Editing a minibinder against an Odoribacter sigma factor

The surface this binder covers mixes greasy and charged chemistry. The target is an ECF-subfamily sigma-24 subunit of RNA polymerase from Odoribacter. The starting design, a two-helix minibinder of 63 residues, lies across an aromatic patch bordered by acidic side chains and also touches hydrophobic residues farther along the target chain.

Target sequence: MDKNTTYQTGNTAATKFESLVNRLYVSLCFAANRFLGDKTAAQDIVQEAFARLWELQGKNKNIENIDNYMYMLVHNLSLEWLRTRKLQAKYLNNHPLKEVNIFNVIVEADVAMQILAEIEKLPPRSKQVMQLAFQGLDNQQIAQEINISVSSVKTLKYKSIDKLKAIFSSDTLLKILMIFG

Starting binder: MTRPEIYQQIRIGTRIFFKMLQRYFRRLGRAEGEEEAEEVLREIAEAKEAYEELLRIKERELQ

The two are predicted to dock like this:
Amino acid sequence: MDKNTTYQTGNTAATKFESLVNRLYVSLCFAANRFLGDKTAAQDIVQEAFARLWELQGKNKNIENIDNYMYMLVHNLSLEWLRTRKLQAKYLNNHPLKEVNIFNVIVEADVAMQILAEIEKLPPRSKQVMQLAFQGLDNQQIAQEINISVSSVKTLKYKSIDKLKAIFSSDTLLKILMIFG
Amino acid sequence: MTRPEIYQQIRIGTRIFFKMLQRYFRRLGRAEGEEEAEEVLREIAEAKEAYEELLRIKERELQ
Repeated sequence: MDKNTTYQTGNTAATKFESLVNRLYVSLCFAANRFLGDKTAAQDIVQEAFARLWELQGKNKNIENIDNYMYMLVHNLSLEWLRTRKLQAKYLNNHPLKEVNIFNVIVEADVAMQILAEIEKLPPRSKQVMQLAFQGLDNQQIAQEINISVSSVKTLKYKSIDKLKAIFSSDTLLKILMIFG
Repeated sequence: MTRPEIYQQIRIGTRIFFKMLQRYFRRLGRAEGEEEAEEVLREIAEAKEAYEELLRIKERELQ
């Protein structure tokens, strides 16, 4: 596929995507919540569904009836959420999401982008380790992936977190440790 | 549109963008070869640009 064609639609694609979110978000959340009885989970599932749609449309795939597609996707994600919840119910307490103001939501996205930007500046091995950790790999998985010892992964993480301490606040550092720890 | 509604739209878009990043970074970690990795990085840049455009639009609406 010619990547130049995909490149040329940025601003128009963003506006069309926003319009679709504005049109469907509330109704999709209502549909998911009817299944789940959990408003926070419903919102998370709908947000995930739109993230998947963005990725699919970036691959230049056409969807004939996007409304029906989105309802089907949200329905399937809701069923998967229920299945996973049943498997984990006896080991985990549900923690209700605290209502946060809009500023905290914006700060979370900005912090994630800042963390990723600082990771890009790290030495090559440290960058590899931290990128894989951000993706959810544990120390043993990272060690296997880039063919180094688990001890080396831990050392690289510590050095990288130490560098990040100089740039970020204590609250942001806690989030970094939760993601990479 | 009211200011609370604009802020809610920003919150929704920001959470969707964060999930996009998580999905793209998972794909980047699974990429086989330089060509696939470069394609994912290009898609990340496009998503980031779209998110920044959303923020600019909403900042205008707040003024």

Every structure and binding outcome here is a computed prediction, and none has been measured in an experiment. Each variant is built on the best design so far, the incumbent, and compared with it. Residues belong to the binder unless marked as the target's.

Q: Y7 rests against target I102, while L28 and E39 have no steady partners. Would Y7H+L28I+E39T be a stronger or a weaker candidate?

A: Weaker, by prediction, so the starting design stays. None of the new residues holds a contact, and the binder shifts, losing its packing on target I106, A112 and M113. The smaller, more polar histidine may loosen that hydrophobic patch.

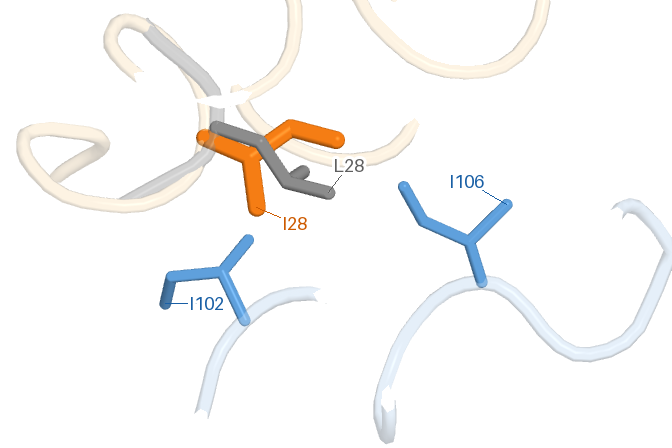
L28I near target I102 and I106, with the old binder laid onto the new pose, the old side chain gray, the new one orange and target residues blue. In every panel, a dashed line is a polar contact in that particular model; the text follows the consensus of the predictions, so the two can differ.

Q: R27 forms a salt bridge with target E55, close to target K59; R42 and E49 make no lasting contact. True or false: R27H+R42V+E49K weakens binding.

A: True, predicted binding is far weaker, and the edits are dropped. The variant cannot be placed reliably on the target. Losing the salt bridge may contribute, but all three edits alter charge.

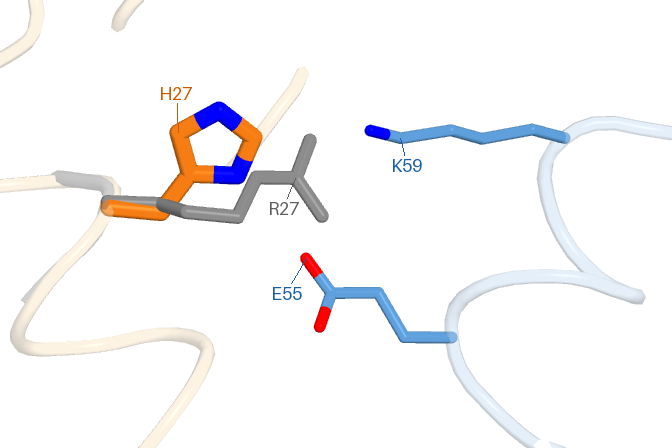
R27H overlaid on the earlier pose, with target E55 and K59.

Q: F18 packs against target A112 and A47 against target W54, while Q8 is free. If the budget covers only improvements, does Q8M+F18L+A47Y qualify?

A: It doesn't; predicted binding falls sharply. No dependable pose emerges, so it is only a guess that tyrosine is too big for alanine's place beside the target tryptophan.

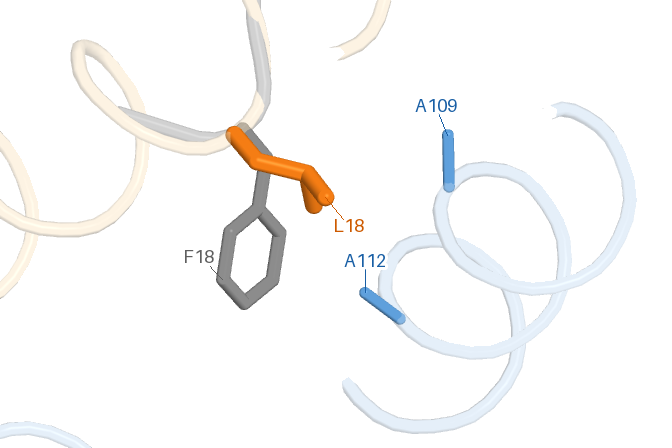
F18L overlaid on the earlier pose, with target A109 and A112.

Q: M20 sits on target F17, A51 and W54. L54 lies against target E18, which I57 only grazes. Would M20L+L54I+I57R be stronger or weaker?

A: Stronger, the prediction says, and it becomes the incumbent. L20 keeps target A51 and W54, I54 reaches target A14 as well as E18, and R57 forms a salt bridge with that glutamate. The pose shifts, costing some contacts from Y24, F25 and R27. The new charge pair is a plausible benefit, though no edit is tested alone.

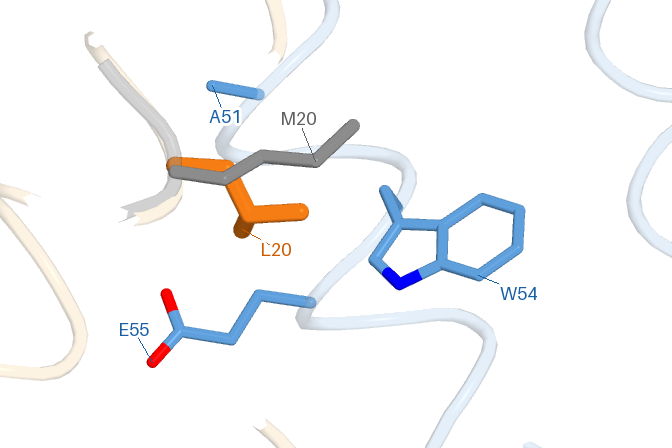
M20L in the new pose, with target A51, W54 and E55.

Q: K19 lies along target Q47 and E48, and binder F17 now has no steady contact. True or false: F17E+K19M makes a weaker binder.

A: True, it is predicted to be much weaker and is set aside. Its position on the target is uncertain. Both edits make the first helix less positive, which probably suits this acidic surface poorly.

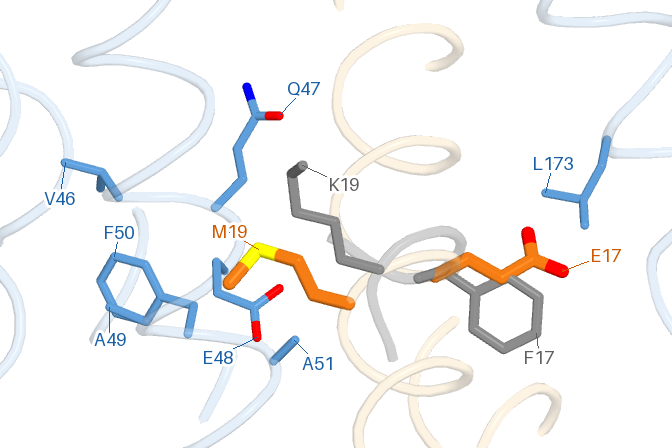
K19M+F17E overlaid on the earlier pose, with target Q47, E48, F50 and A51.

Q: R23 bridges target E48 and E55 and touches target A51 and R52. F25 meets target I167, and Q22 has no partner. Does Q22L+R23T+F25I earn a place in the budget?

A: It doesn't; computed binding drops steeply, with no trustworthy pose. Threonine is short and neutral, so the loss of arginine's salt bridges is a likely cause.

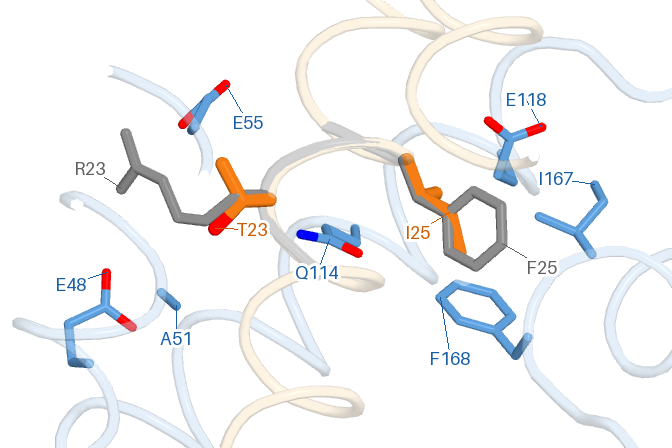
R23T+F25I overlaid on the earlier pose, with target E48, E55 and I167.

Q: K48 brushes target S170, while P4 and the loop residue E32 hold no contact. Would P4A+E32K+K48V be a stronger or a weaker candidate?

A: Stronger in the prediction, and all three edits carry forward. The pose shifts, yet none of the new residues steadily touches the target, so the contacts do not explain the gain.

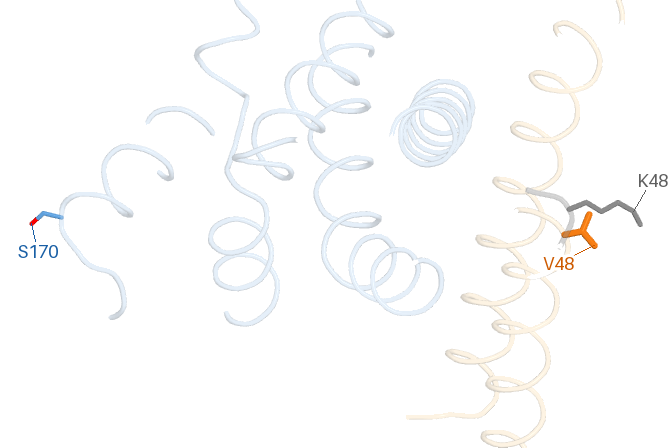
K48V with target S170.

Q: I16 nestles among target F17, V21, Q47, F50 and A51. Q9 hydrogen-bonds to target N22, and R57 engages target T15 and E18. True or false: Q9L+I16W+R57K weakens binding.

A: True, and the predicted loss is large, so the incumbent stands. The variant finds no convincing placement. Tryptophan may overfill the space that isoleucine occupies, although the other edits also put polar contacts at risk.

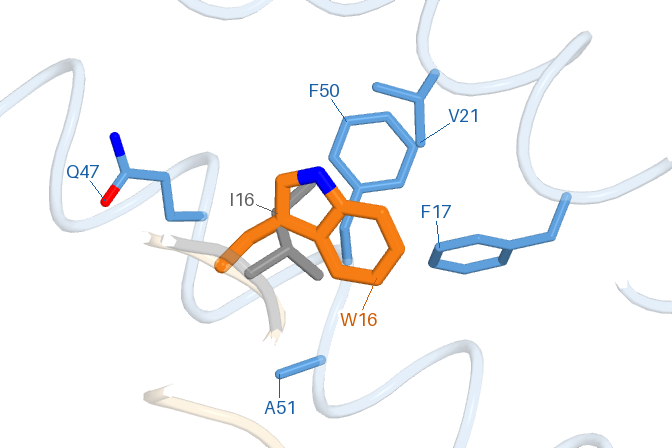
I16W overlaid on the earlier pose, with target F17, V21, Q47, F50 and A51.

Q: Q9 bonds to target N22, R15 leans on target Q47, and E53 skims target A14 and T15. Does Q9A+R15K+E53L qualify as an improvement?

A: It doesn't; predicted binding is about flat, and the incumbent stays. A9 only grazes target N22, K15 keeps target Q47, and L53 meets target N11. In the shifted pose, K19 stops packing on target E48. The Q9 hydrogen bond seems dispensable, unless another edit compensates.

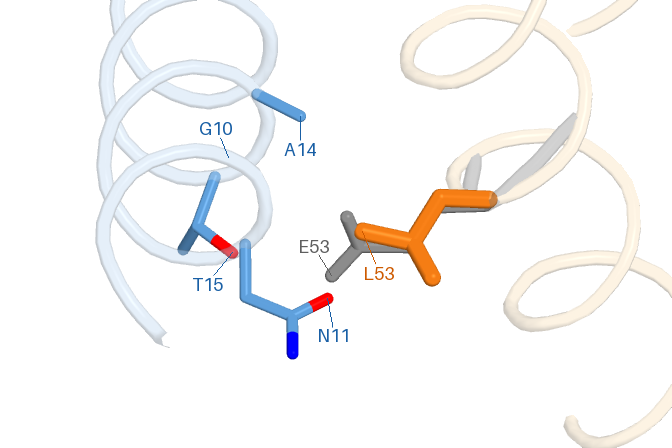
E53L with target G10, N11, A14 and T15.

Q: I16 fills the site around target F17, V21 and F50, while K19 pairs with target D44 and lies along target Q47 and E48. Would I16S+K19Y be stronger or weaker?

A: Far weaker, as modelled, and it is discarded. There is no reliable pose to inspect, but giving up both hydrophobic packing and a salt bridge is a likely explanation.

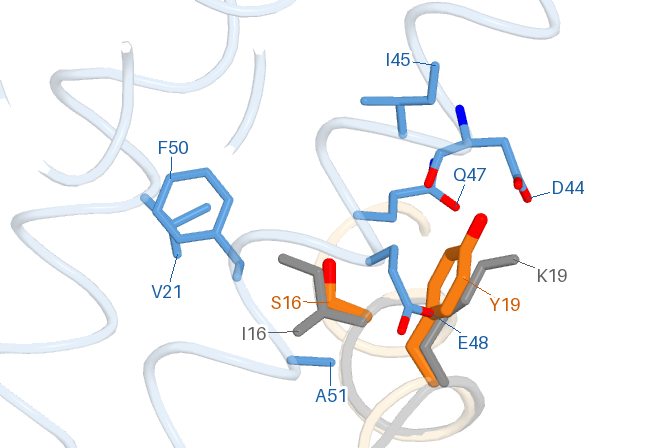
I16S+K19Y overlaid on the earlier pose, with target V21, D44, Q47 and F50.

Q: Neither Q8 nor G13, both in the first helix, has a steady contact. True or false: Q8R+G13F makes a weaker binder.

A: False, it is predicted to bind more strongly and takes over as incumbent. The pose adjusts, with F13 settling against target F17, E18 and V21 and R8 just reaching target V26. The ring probably covers surface that glycine leaves bare, and replacing glycine may also steady the helix, though R8 could share the credit.

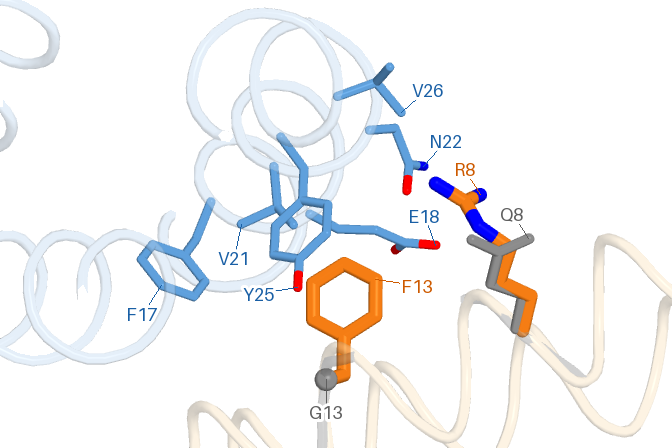
G13F+Q8R with target F17, E18, V21 and V26.

Q: L20 packs against target A51 and W54, while R27 and R57 form salt bridges with target E55 and E18, respectively. Is L20F+R27N+R57N worth the budget?

A: It isn't; expected binding goes far down. F20 keeps the same partners, and each asparagine hydrogen-bonds to the glutamate its arginine held. Neutral hydrogen bonds may be poor substitutes for charge pairs here, and the bulkier ring may add a cost.

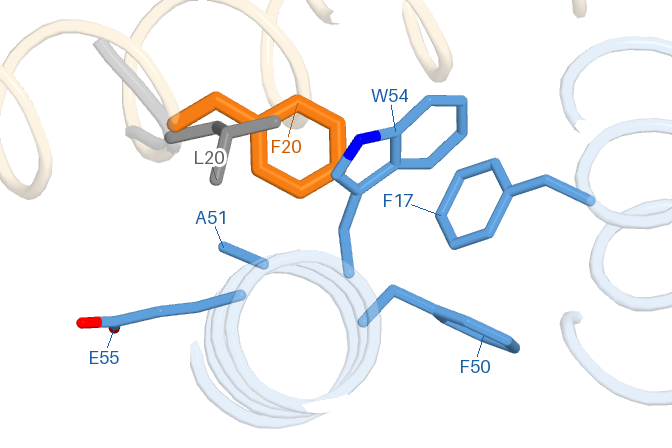
L20F in the new pose, with target F17, A51 and W54.

Q: R27 pairs with target E55, E43 sits near that same acid, and I54 rests on target E18. Would R27K+E43G+I54L be a stronger or a weaker candidate?

A: Much weaker, by prediction, so nothing carries forward. K27 keeps the salt bridge but lies close to target K59, and L54 still touches target E18. G43 has no contact, and A50 loses target A14. A positive charge at 27 does not secure the result: repulsion from the target lysine, or glycine loosening the second helix, may outweigh it.

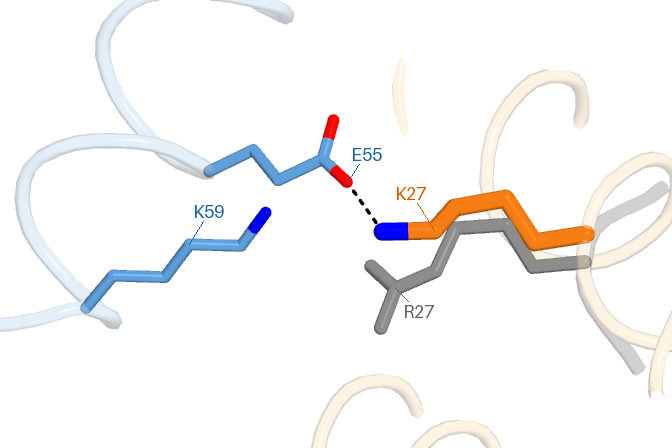
R27K with target E55 and K59.

Q: F13 covers target F17, E18 and V21, A50 sits against target A14 and W54, and E49 brushes target N11. True or false: F13H+E49V+A50L weakens binding.

A: True, modelled binding is far weaker, and the incumbent holds. In a shifted pose, H13 gains a hydrogen bond to target N22 but loses target F17. L50 adds target G10, and V49 has no steady partner. A more polar ring at 13 and extra bulk at 50 may both spoil the fit.

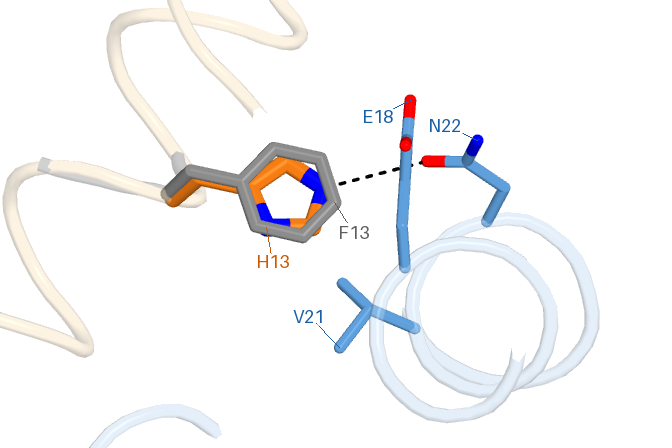
F13H in the new pose, with target E18, V21 and N22.

Q: With F13 still on target F17, E18 and V21, and A50 on target A14 and W54, does F13Y+A50P qualify for the budget?

A: It doesn't; predicted binding goes down. Y13 keeps the ring's partners and adds hydrogen bonds to target N22 and the backbone of target E18. P50 loses target W54, and nearby packing rearranges, with I16 leaving target V21 and L20 leaving target A51. Proline may distort the second helix enough to cancel any benefit from the new bonds.

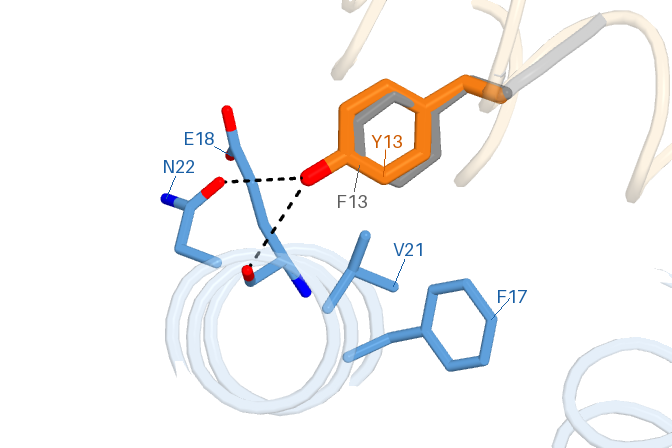
F13Y in the new pose, with target F17, E18, V21 and N22.

Q: F13 and A50 have those same partners, and I54 touches target E18. Would F13V+A50E+I54L be stronger or weaker?

A: Weaker, the computation suggests, and it is not kept. V13 only grazes target W54, which E50 hydrogen-bonds to and L54, I16 and binder F17 now pack against. Valine is probably too small to cover the phenylalanine's patch, and gathering around the tryptophan does not seem to repay the loss.

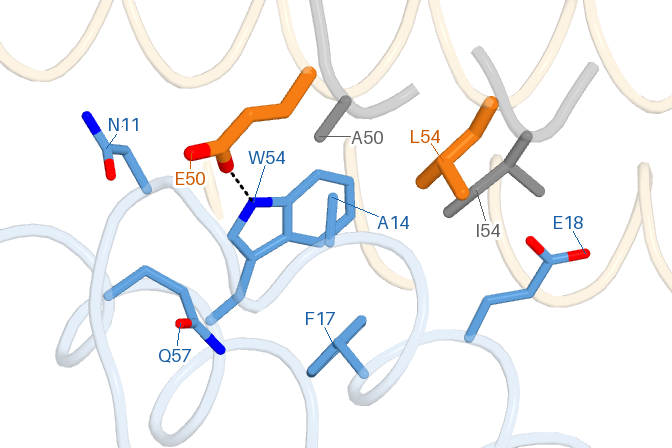
A50E+I54L with target A14, E18 and W54.

Q: R15 lies on target Q47, L20 meets target A51 and W54, and E46 lightly touches that tryptophan. True or false: R15F+L20I+E46R makes a weaker binder.

A: False, predicted binding improves, and this is the new incumbent. F15 keeps target Q47, I20 adds target F17, and R46 still only skims target W54. Binder F17 now meets target F17, while Y24 packs against and hydrogen-bonds to target W54. Isoleucine's shape may seat the helix better, but its effect cannot be separated from the other edits.

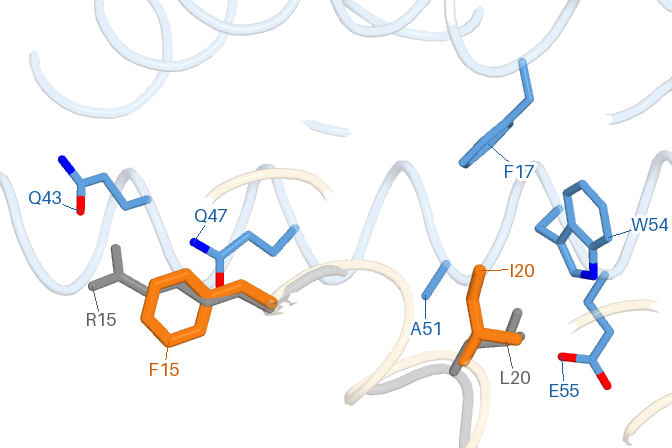
L20I+R15F with target F17, Q47, A51 and W54.

Q: F13 now rests on target E18 and V21, R27 pairs with target E55, and I54 touches target A14 and E18. Does F13L+R27H+I54R merit the budget?

A: It doesn't; computed binding falls a long way. L13 loses target V21, and H27 contacts target E55 through a hydrogen bond in place of the salt bridge. R54 gains a salt bridge to target E18, but K19 loses its packing on target D44 and E48. The losses along the first helix probably outweigh the new pair.

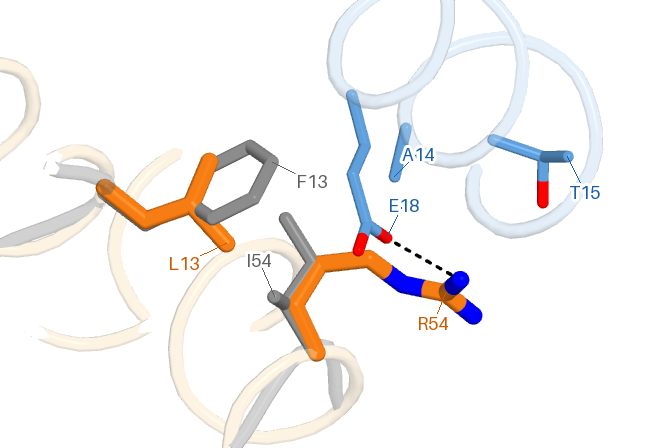
I54R+F13L in the new pose, with target A14, T15 and E18.

The best design overall is the one made by R15F+L20I+E46R. Relative to the start it carries P4A+Q8R+G13F+R15F+M20I+E32K+E46R+K48V+L54I+I57R, and it is predicted to bind far better, with a confidently modelled interface.

Final binder: MTRAEIYRQIRIFTFIFFKILQRYFRRLGRAKGEEEAEEVLREIARAVEAYEEILRRKERELQ

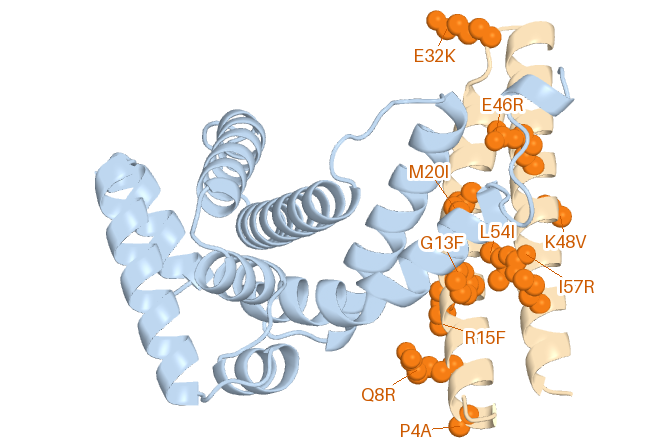
The final complex, with the target pale blue, the binder pale orange and side chains that differ from the start as orange spheres.

The predictions favor a hydrophobic stripe on the first helix, laid over target F17, V21, F50, A51 and W54. That means phenylalanine at 13 and isoleucine at 16 and 20, flanked by I12 on target Y25, F15 on target Q47 and Y24 on target W54. On the second helix, they favor small alanines at 47 and 50 beside the tryptophan, and isoleucine at 54 against target A14 and E18.

Around this core, they favor long, positive side chains facing the target's acids: K19 for target D44, R23 for target E48 and E55, R27 for target E55, and R57 and K58 for target E18.

Because the edits come in groups, the warnings are inferences. The predictions argue against much larger or smaller residues at 16, replacing the phenylalanine at 13, adding bulk at 47 or 50, putting glycine or proline in the second helix, and trading the salt bridges for neutral contacts.